Designing a nanobody against Cas2

The target is the CRISPR-associated endoribonuclease Cas2 from Actinomycetota.

Target sequence: MARRRYLLAYDIRDERRLRAVANCVEGYGHRMQYSVFICDLSPAELVFLRTDIDQLICHSEDSIMLIDLGSSDNPSGIVFLGRHQRLPDRGATII

Starting nanobody, numbered sequentially rather than by an antibody scheme: QVQLVESGGGLAKPGGSLRLSCVATGTIYRVFAMGWYRQAPGKDRELVAEIGSNGKTNYADSVKGRFTISRDDAKNAVYLQMSDLKSEDTAVYYCNIFSRRGPSSSSGVVDYWGQGTRVTVSS

Every structure and binding outcome described here is a computational prediction, not a measurement.

Round 1 combines F32I in the nanobody's CDR1, E50Y in CDR2 and R100L in CDR3. The starting design has no reliable docked position, so the old residues have no assignable partners. What comes of trading a ring and two charges for neutral, largely hydrophobic side chains?

Result: The variant is a poorer predicted binder. Its placement is also uncertain, leaving no contacts to explain why.

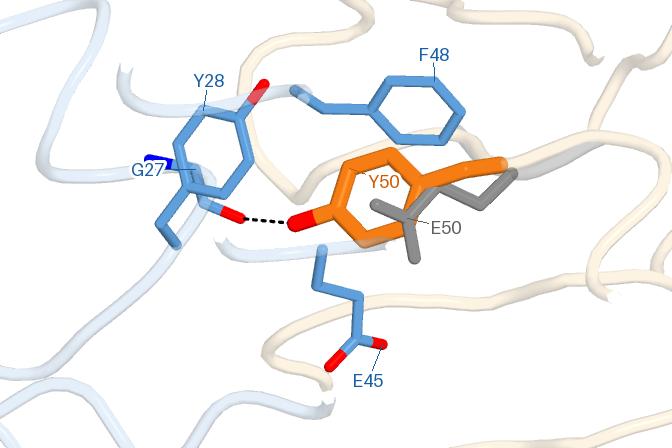
E50Y near target G27, Y28, E45 and F48, with the old binder overlaid on the new pose; the old side chain is gray, the new one orange and target residues blue. Each close-up shows one of several predicted models, with close polar atoms joined by dashes; the text goes by what most predictions agree on, which may be fewer bonds.

Round 2 makes D111N in CDR3 of the starting design, where the aspartate's partners are unknown. What happens when the shape stays but the negative charge goes?

Result: The substitution is predicted to destabilize the complex. The charge may be useful, though no dependable pose shows how.

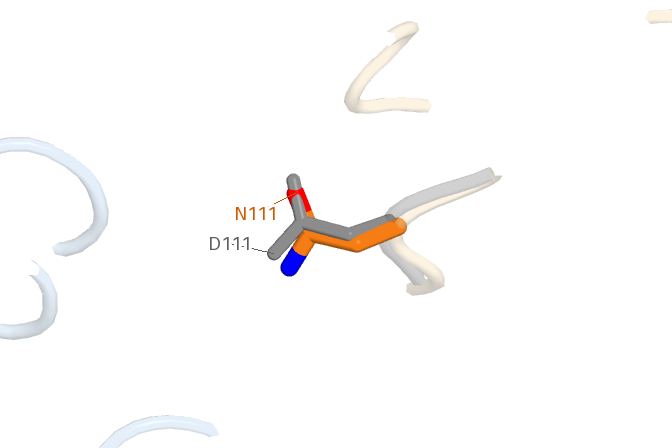
D111N, with the old binder overlaid on the new pose and no target residue near enough to draw.

Round 3 brings together R30Q in CDR1, N54S in CDR2 and D111Y in CDR3, again without known contacts. How does the nanobody fare with two charges removed and an asparagine shortened?

Result: It is a poorer predicted binder. The docking stays unresolved, and the three effects cannot be separated.

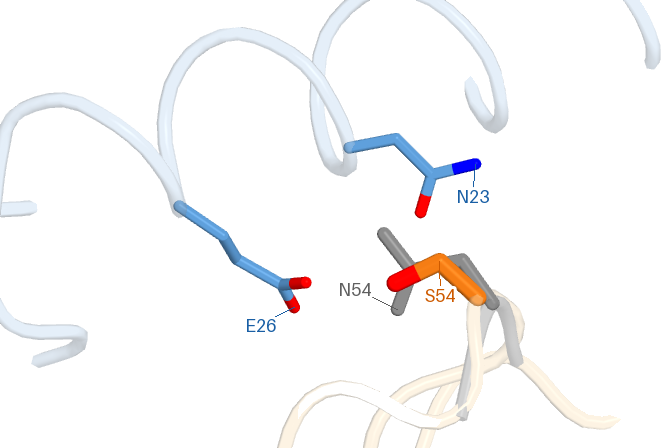
N54S beside target N23 and E26, with the old binder overlaid on the new pose.

Round 4 tries D111A, still on the unplaced starting design. What does cutting this side chain back to a methyl group do?

Result: Alanine is predicted to destabilize the complex, and no trustworthy pose emerges. Both single substitutions here remove the carboxylate, which suggests that it matters.

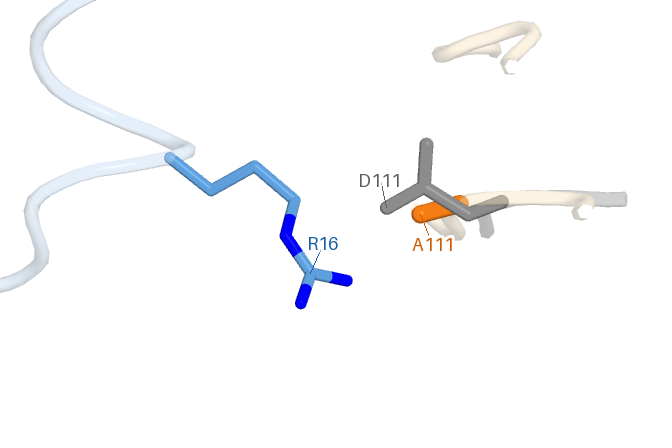
D111A with target R16.

Round 5 makes F98Y in CDR3, where the phenylalanine has no established partner. What difference does a hydroxyl on the ring make?

Result: This is a better predicted binder, and it becomes the current lead. A credible pose appears, with Y98 against R16 and A20 on a target helix. A flat ring suits arginine's long side chain and alanine's small methyl group, although these contacts do not explain the hydroxyl's contribution.

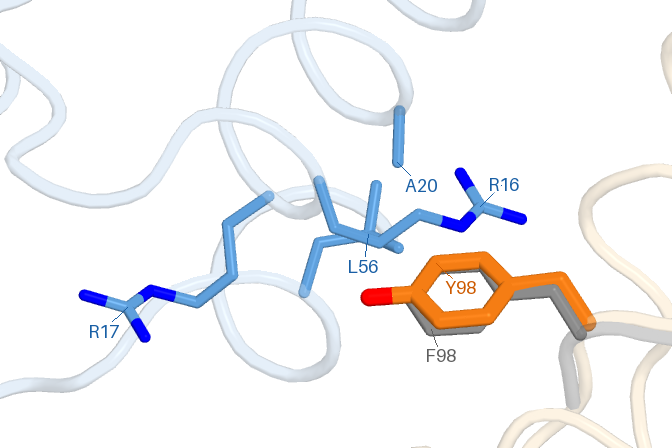
F98Y with target R16, R17, A20 and L56.

Round 6 tests R100L alone on the current lead. The CDR3 arginine lies against target Q55 and hydrogen bonds to it. How does a purely hydrophobic side chain compare?

Result: Predicted binding is essentially unchanged, so the lead keeps R100. Leucine gives up the hydrogen bond but still rests on Q55, and that packing may be enough in this setting.

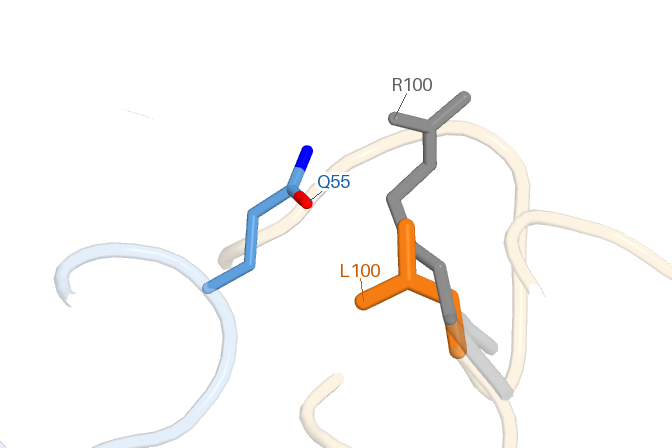
R100L with target Q55.

Round 7 introduces K56D in CDR2, where the lysine leans on target E26. What follows from reversing its charge?

Result: The complex is predicted to be destabilized. D56 puts a negative charge near the acidic E26, so repulsion is the likely cause. Farther away, binder V109 loses contact with target L56.

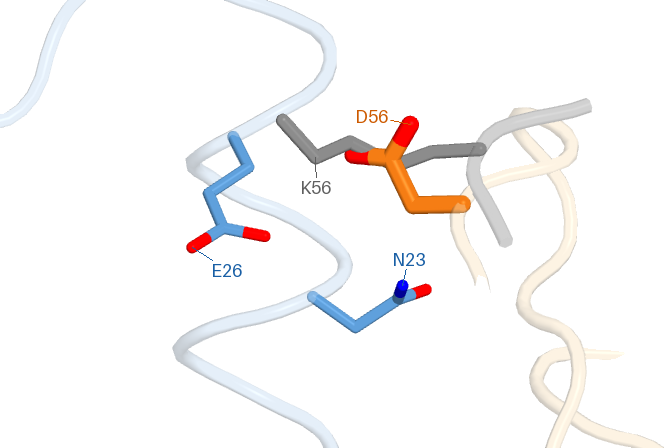
K56D with target N23 and E26.

Round 8 combines N54Q in CDR2 with S105G and D111Y in CDR3. Binder N54 touches target G27, S105 rests on target Q55, and D111 forms a salt bridge with target R16. How does the interface respond when all three change?

Result: The variant is a far poorer predicted binder and no longer docks convincingly. Losing the salt bridge would fit the earlier results at position 111, but either other substitution could contribute.

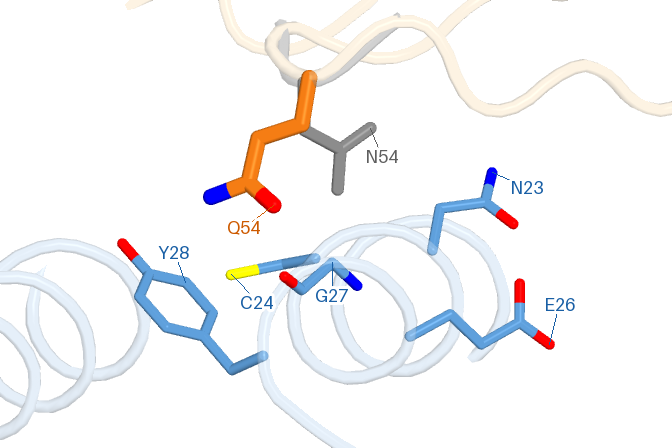
N54Q near target N23, C24, E26, G27 and Y28, with the variant overlaid on the earlier design's pose.

Round 9 takes N54S by itself. Where asparagine meets target G27, what does a shorter polar side chain do?

Result: Serine is predicted to stabilize the complex and joins Y98 in the current lead. S54 packs against target N23 and E26 and hydrogen bonds with both the side chain and backbone of N23. The backbones of binder residues 53, 54 and 56 all now bond to N23, while binder E50 loses its bond there and V109 leaves target L56. The small serine probably lets CDR2 settle closely around N23. Its presence in the poorer variant of round 3 shows how little a group says about one member.

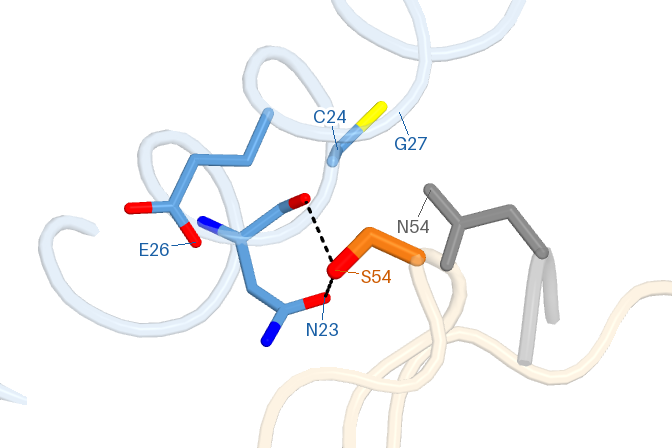
N54S with target N23, C24, E26 and G27.

Round 10 moves next door with S53N. This serine's backbone hydrogen bonds to target N23. What is the effect of a larger polar side chain?

Result: The nanobody becomes a poorer predicted binder. N53 only grazes target N23, C24 and D52, and the backbone bonds from binder 53, 54 and 56 to N23 disappear, as does the packing of S54 on it. Binder R30 gains contact with target D52, but the extra bulk seems to unseat CDR2.

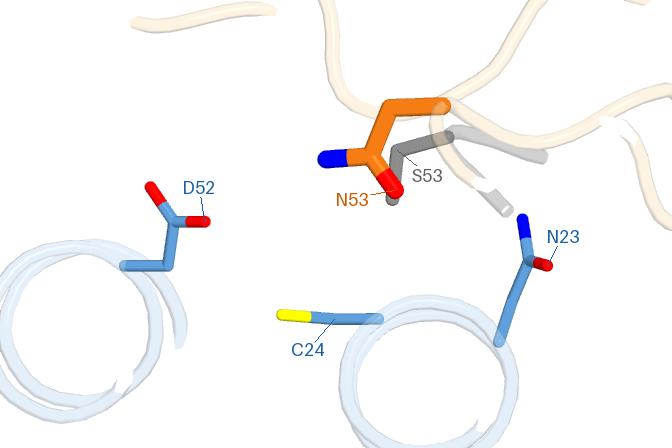
S53N with target N23, C24 and D52.

Round 11 repeats R100L, now with S54 present. In this lead the arginine packs against target Q55 without a hydrogen bond. How does leucine compare here?

Result: This time it is predicted to destabilize the complex. L100 still touches Q55, so the contacts do not account for the difference. The substitution's effect appears to depend on the rest of the design.

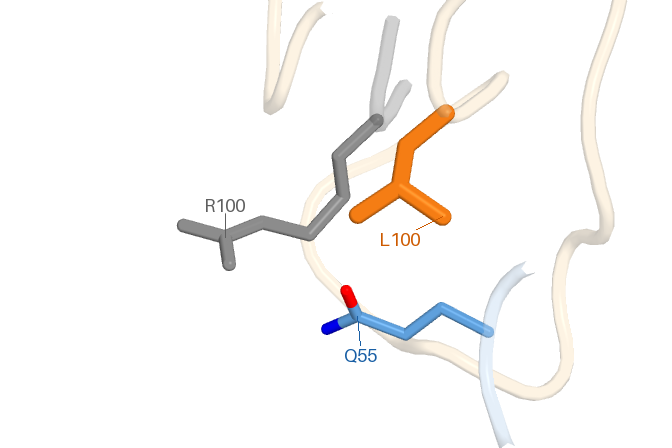
R100L with target Q55.

Round 12 combines F32Y in CDR1, G52Y in CDR2 and S105T in CDR3. Binder F32 lies across target D52, Q55 and L56, G52 just brushes target N23, and S105 contacts target Q55. What does enlarging all three do?

Result: Together they give a poorer predicted binder. Y32 hydrogen bonds to target D52 but leaves Q55, Y52 packs on target R19 and N23, and T105 touches target T51. T105 and G108 also gain backbone bonds to Q55. However, binder E50 no longer packs on R19, and S53 and S54 lose their backbone bonds to N23. Disturbing CDR2 may outweigh the gains, though no substitution is isolated.

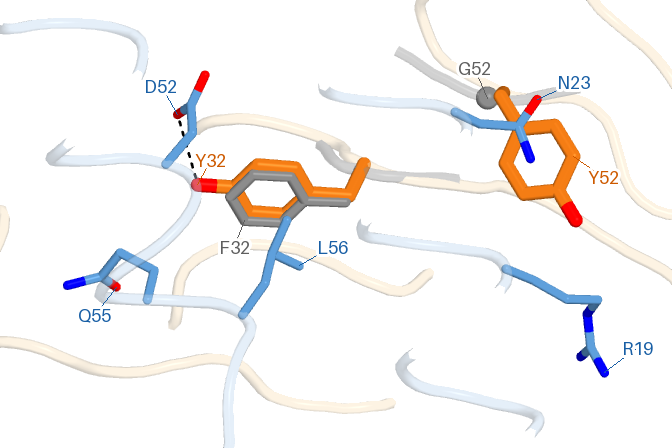
F32Y and G52Y with target R19, N23, D52, Q55 and L56.

Round 13 revisits K56D. The lysine still lies against target E26, and its backbone now bonds to target N23. How does the charge reversal play out in this arrangement?

Result: It is predicted to destabilize the complex severely. D56 keeps the backbone bond and the packing, but again brings like charges together at E26. With those contacts preserved, electrostatics is the likeliest explanation.

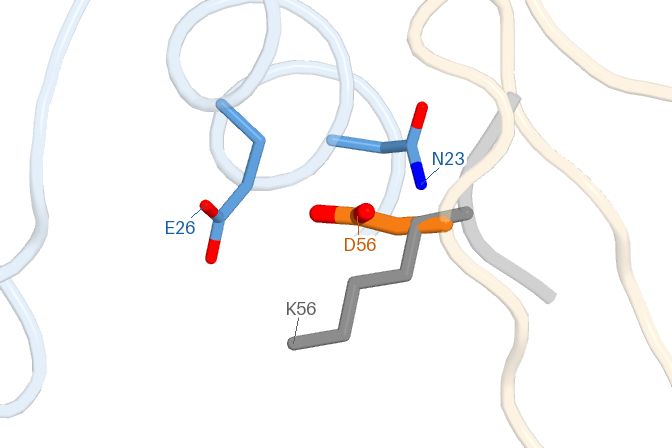
K56D with target N23 and E26.

Round 14 makes S54V. The serine hydrogen bonds to target N23 and packs against N23 and E26. What happens with a small side chain that is branched and nonpolar?

Result: Valine makes a much poorer predicted binder. V54 touches target G27 instead, and the N23 bonds vanish, including those from the backbones of binder S53 and K56. Since asparagine also does less well than serine, this position seems to need both compactness and polarity.

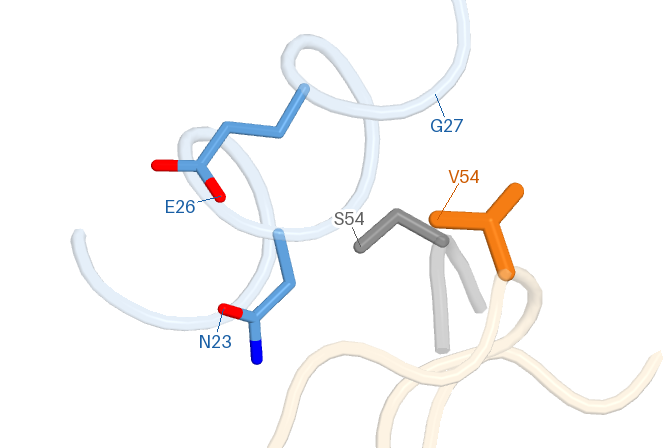
S54V with target N23, E26 and G27.

Round 15 tries Y98L, replacing the ring that covers target R16 and A20. How does an aliphatic side chain compare?

Result: A large destabilization is predicted. L98 retains R16 but loses A20, probably because it lacks tyrosine's reach and broad face.

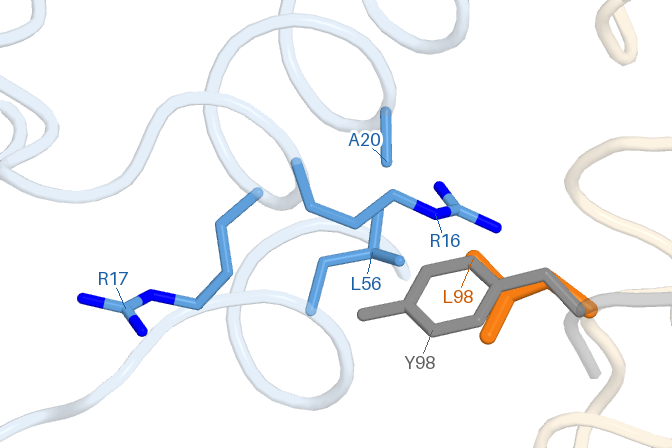
Y98L with target R16, R17, A20 and L56.

Round 16 makes A33L in CDR1, where alanine has only a glancing contact with target R16. What does added hydrophobic bulk do here?

Result: Predicted binding stays about level, and the lead keeps A33. L33 packs on target A20 and N23, so there appears to be room, but extra contact brings no clear benefit.

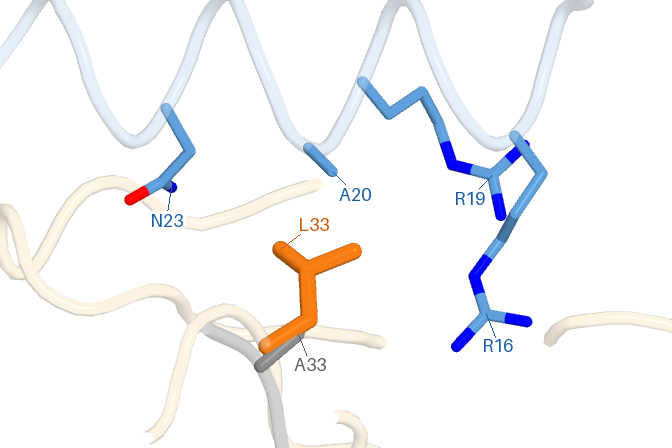
A33L with target R16, R19, A20 and N23.

Round 17 joins F32Y in CDR1 to N96V and Y98W in CDR3. F32 rests on target D52, Q55 and L56, N96 hydrogen bonds to target R16, and Y98 covers R16 and A20. What comes of two larger rings and one less polar group?

Result: This is a far poorer predicted binder, with no reliable placement. Crowding or the removal of a partner for R16 could be responsible, but the causes cannot be separated.

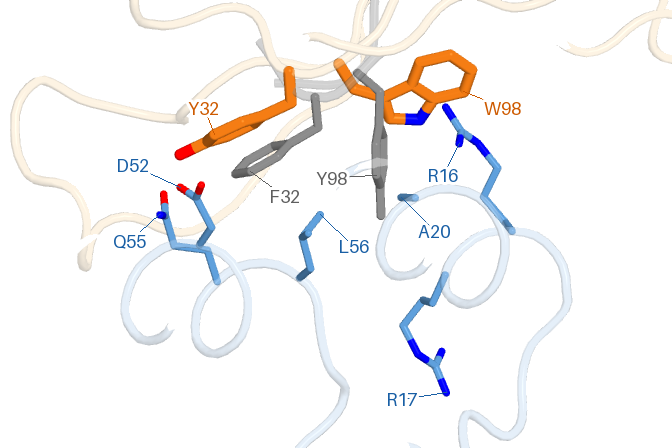
F32Y and Y98W near target R16, R17, A20, D52, Q55 and L56, with the variant overlaid on the earlier design's pose.

Round 18 changes CDR3 with S99G, R100L and G102R. R100 packs on target Q55, while S99 and G102 have no consistent target partner. What happens when a glycine and an arginine each move to a new place in the loop?

Result: The trio is predicted to stabilize the complex and is carried into the current lead. L100 keeps the Q55 contact, and neither G99 nor R102 engages the target steadily. The gains lie farther along: binder S106 hydrogen bonds to target D54 and H59, and S107 pairs backbone to backbone with D54, while S105 leaves Q55. The loop has probably changed shape. R100L alone never helped, so the credit belongs to the combination.

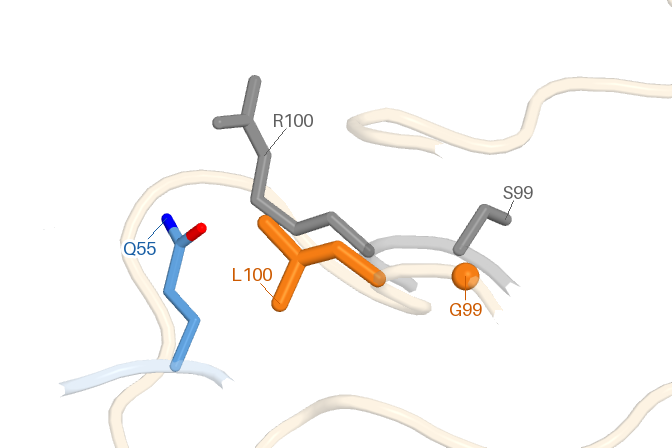
R100L and S99G with target Q55.

Round 19 combines G52A and S54N in CDR2 with Y98F in CDR3. G52 skims target N23, S54 bonds to N23 and packs on it and E26, and Y98 now spans target R16, A20 and L56. How do an added methyl group and two returns to starting residues fare?

Result: The complex is predicted to be strongly destabilized. A52 packs on N23, but N54 keeps only a bond to that residue's backbone, and F98 no longer reaches L56. Binder R30 and K56 gain hydrogen bonds to target Q55 and N23, respectively. Meanwhile F32 loses target D52, S53 its backbone bond to N23, and S106 its bond to target D54. Undoing two favorable substitutions plausibly explains the drop, leaving the role of G52A unknown.

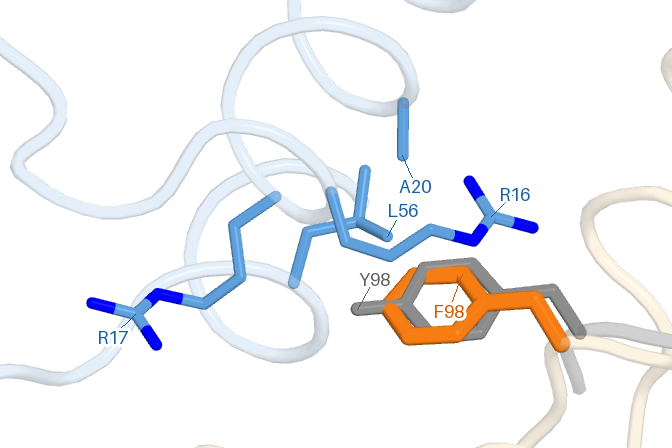
Y98F with target R16, R17, A20 and L56.

The best design overall is the lead from round 18, carrying N54S, F98Y, S99G, R100L and G102R. It is a far better predicted binder than the start, with a confidently modelled interface.

Final sequence: QVQLVESGGGLAKPGGSLRLSCVATGTIYRVFAMGWYRQAPGKDRELVAEIGSSGKTNYADSVKGRFTISRDDAKNAVYLQMSDLKSEDTAVYYCNIYGLRRPSSSSGVVDYWGQGTRVTVSS

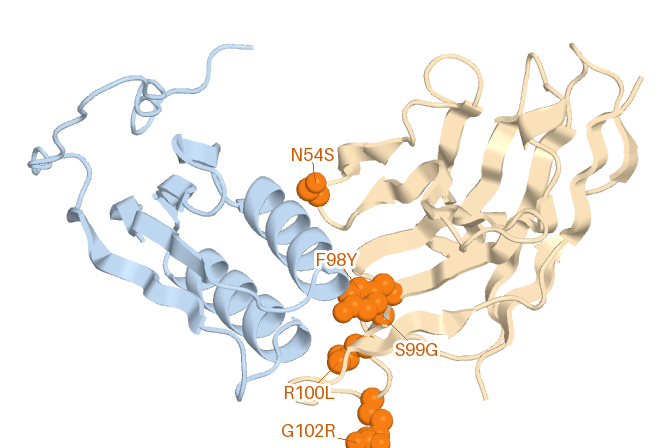
The whole final complex, with the target pale blue, the binder pale orange and side chains that differ from the start as orange spheres.

What, then, does this target want? Along the helical stretch from R16 to E26, the predictions favor a tyrosine at binder 98 covering target R16 and A20, an aspartate at 111 pairing with R16, and a lysine at 56 pairing with E26. Small serines at binder 53 and 54 appear to let the CDR2 backbone hydrogen bond to target N23. Binder N96 also bonds to R16, and E50 and framework Y37 meet target R19 through a salt bridge and a hydrogen bond, though these three were never tested singly.

Around target D52 to H59, the favored model uses mixed chemistry. Binder R30 pairs with D52, hydrophobic F32, L100 and V109 gather around Q55, and F32, Y98 and V109 cover L56. Binder S106, S107 and G108 supply hydrogen bonds to target D54, Q55, I57 and H59, several through the backbone. Leucine at 100 is favored only alongside G99 and R102.

The predictions argue against a negative charge facing target E26, removing the carboxylate at binder 111, replacing the tyrosine at 98 with leucine, and enlarging the serines at 53 or 54. They favor matched charges and a close CDR2 fit around target N23 over simply adding bulk.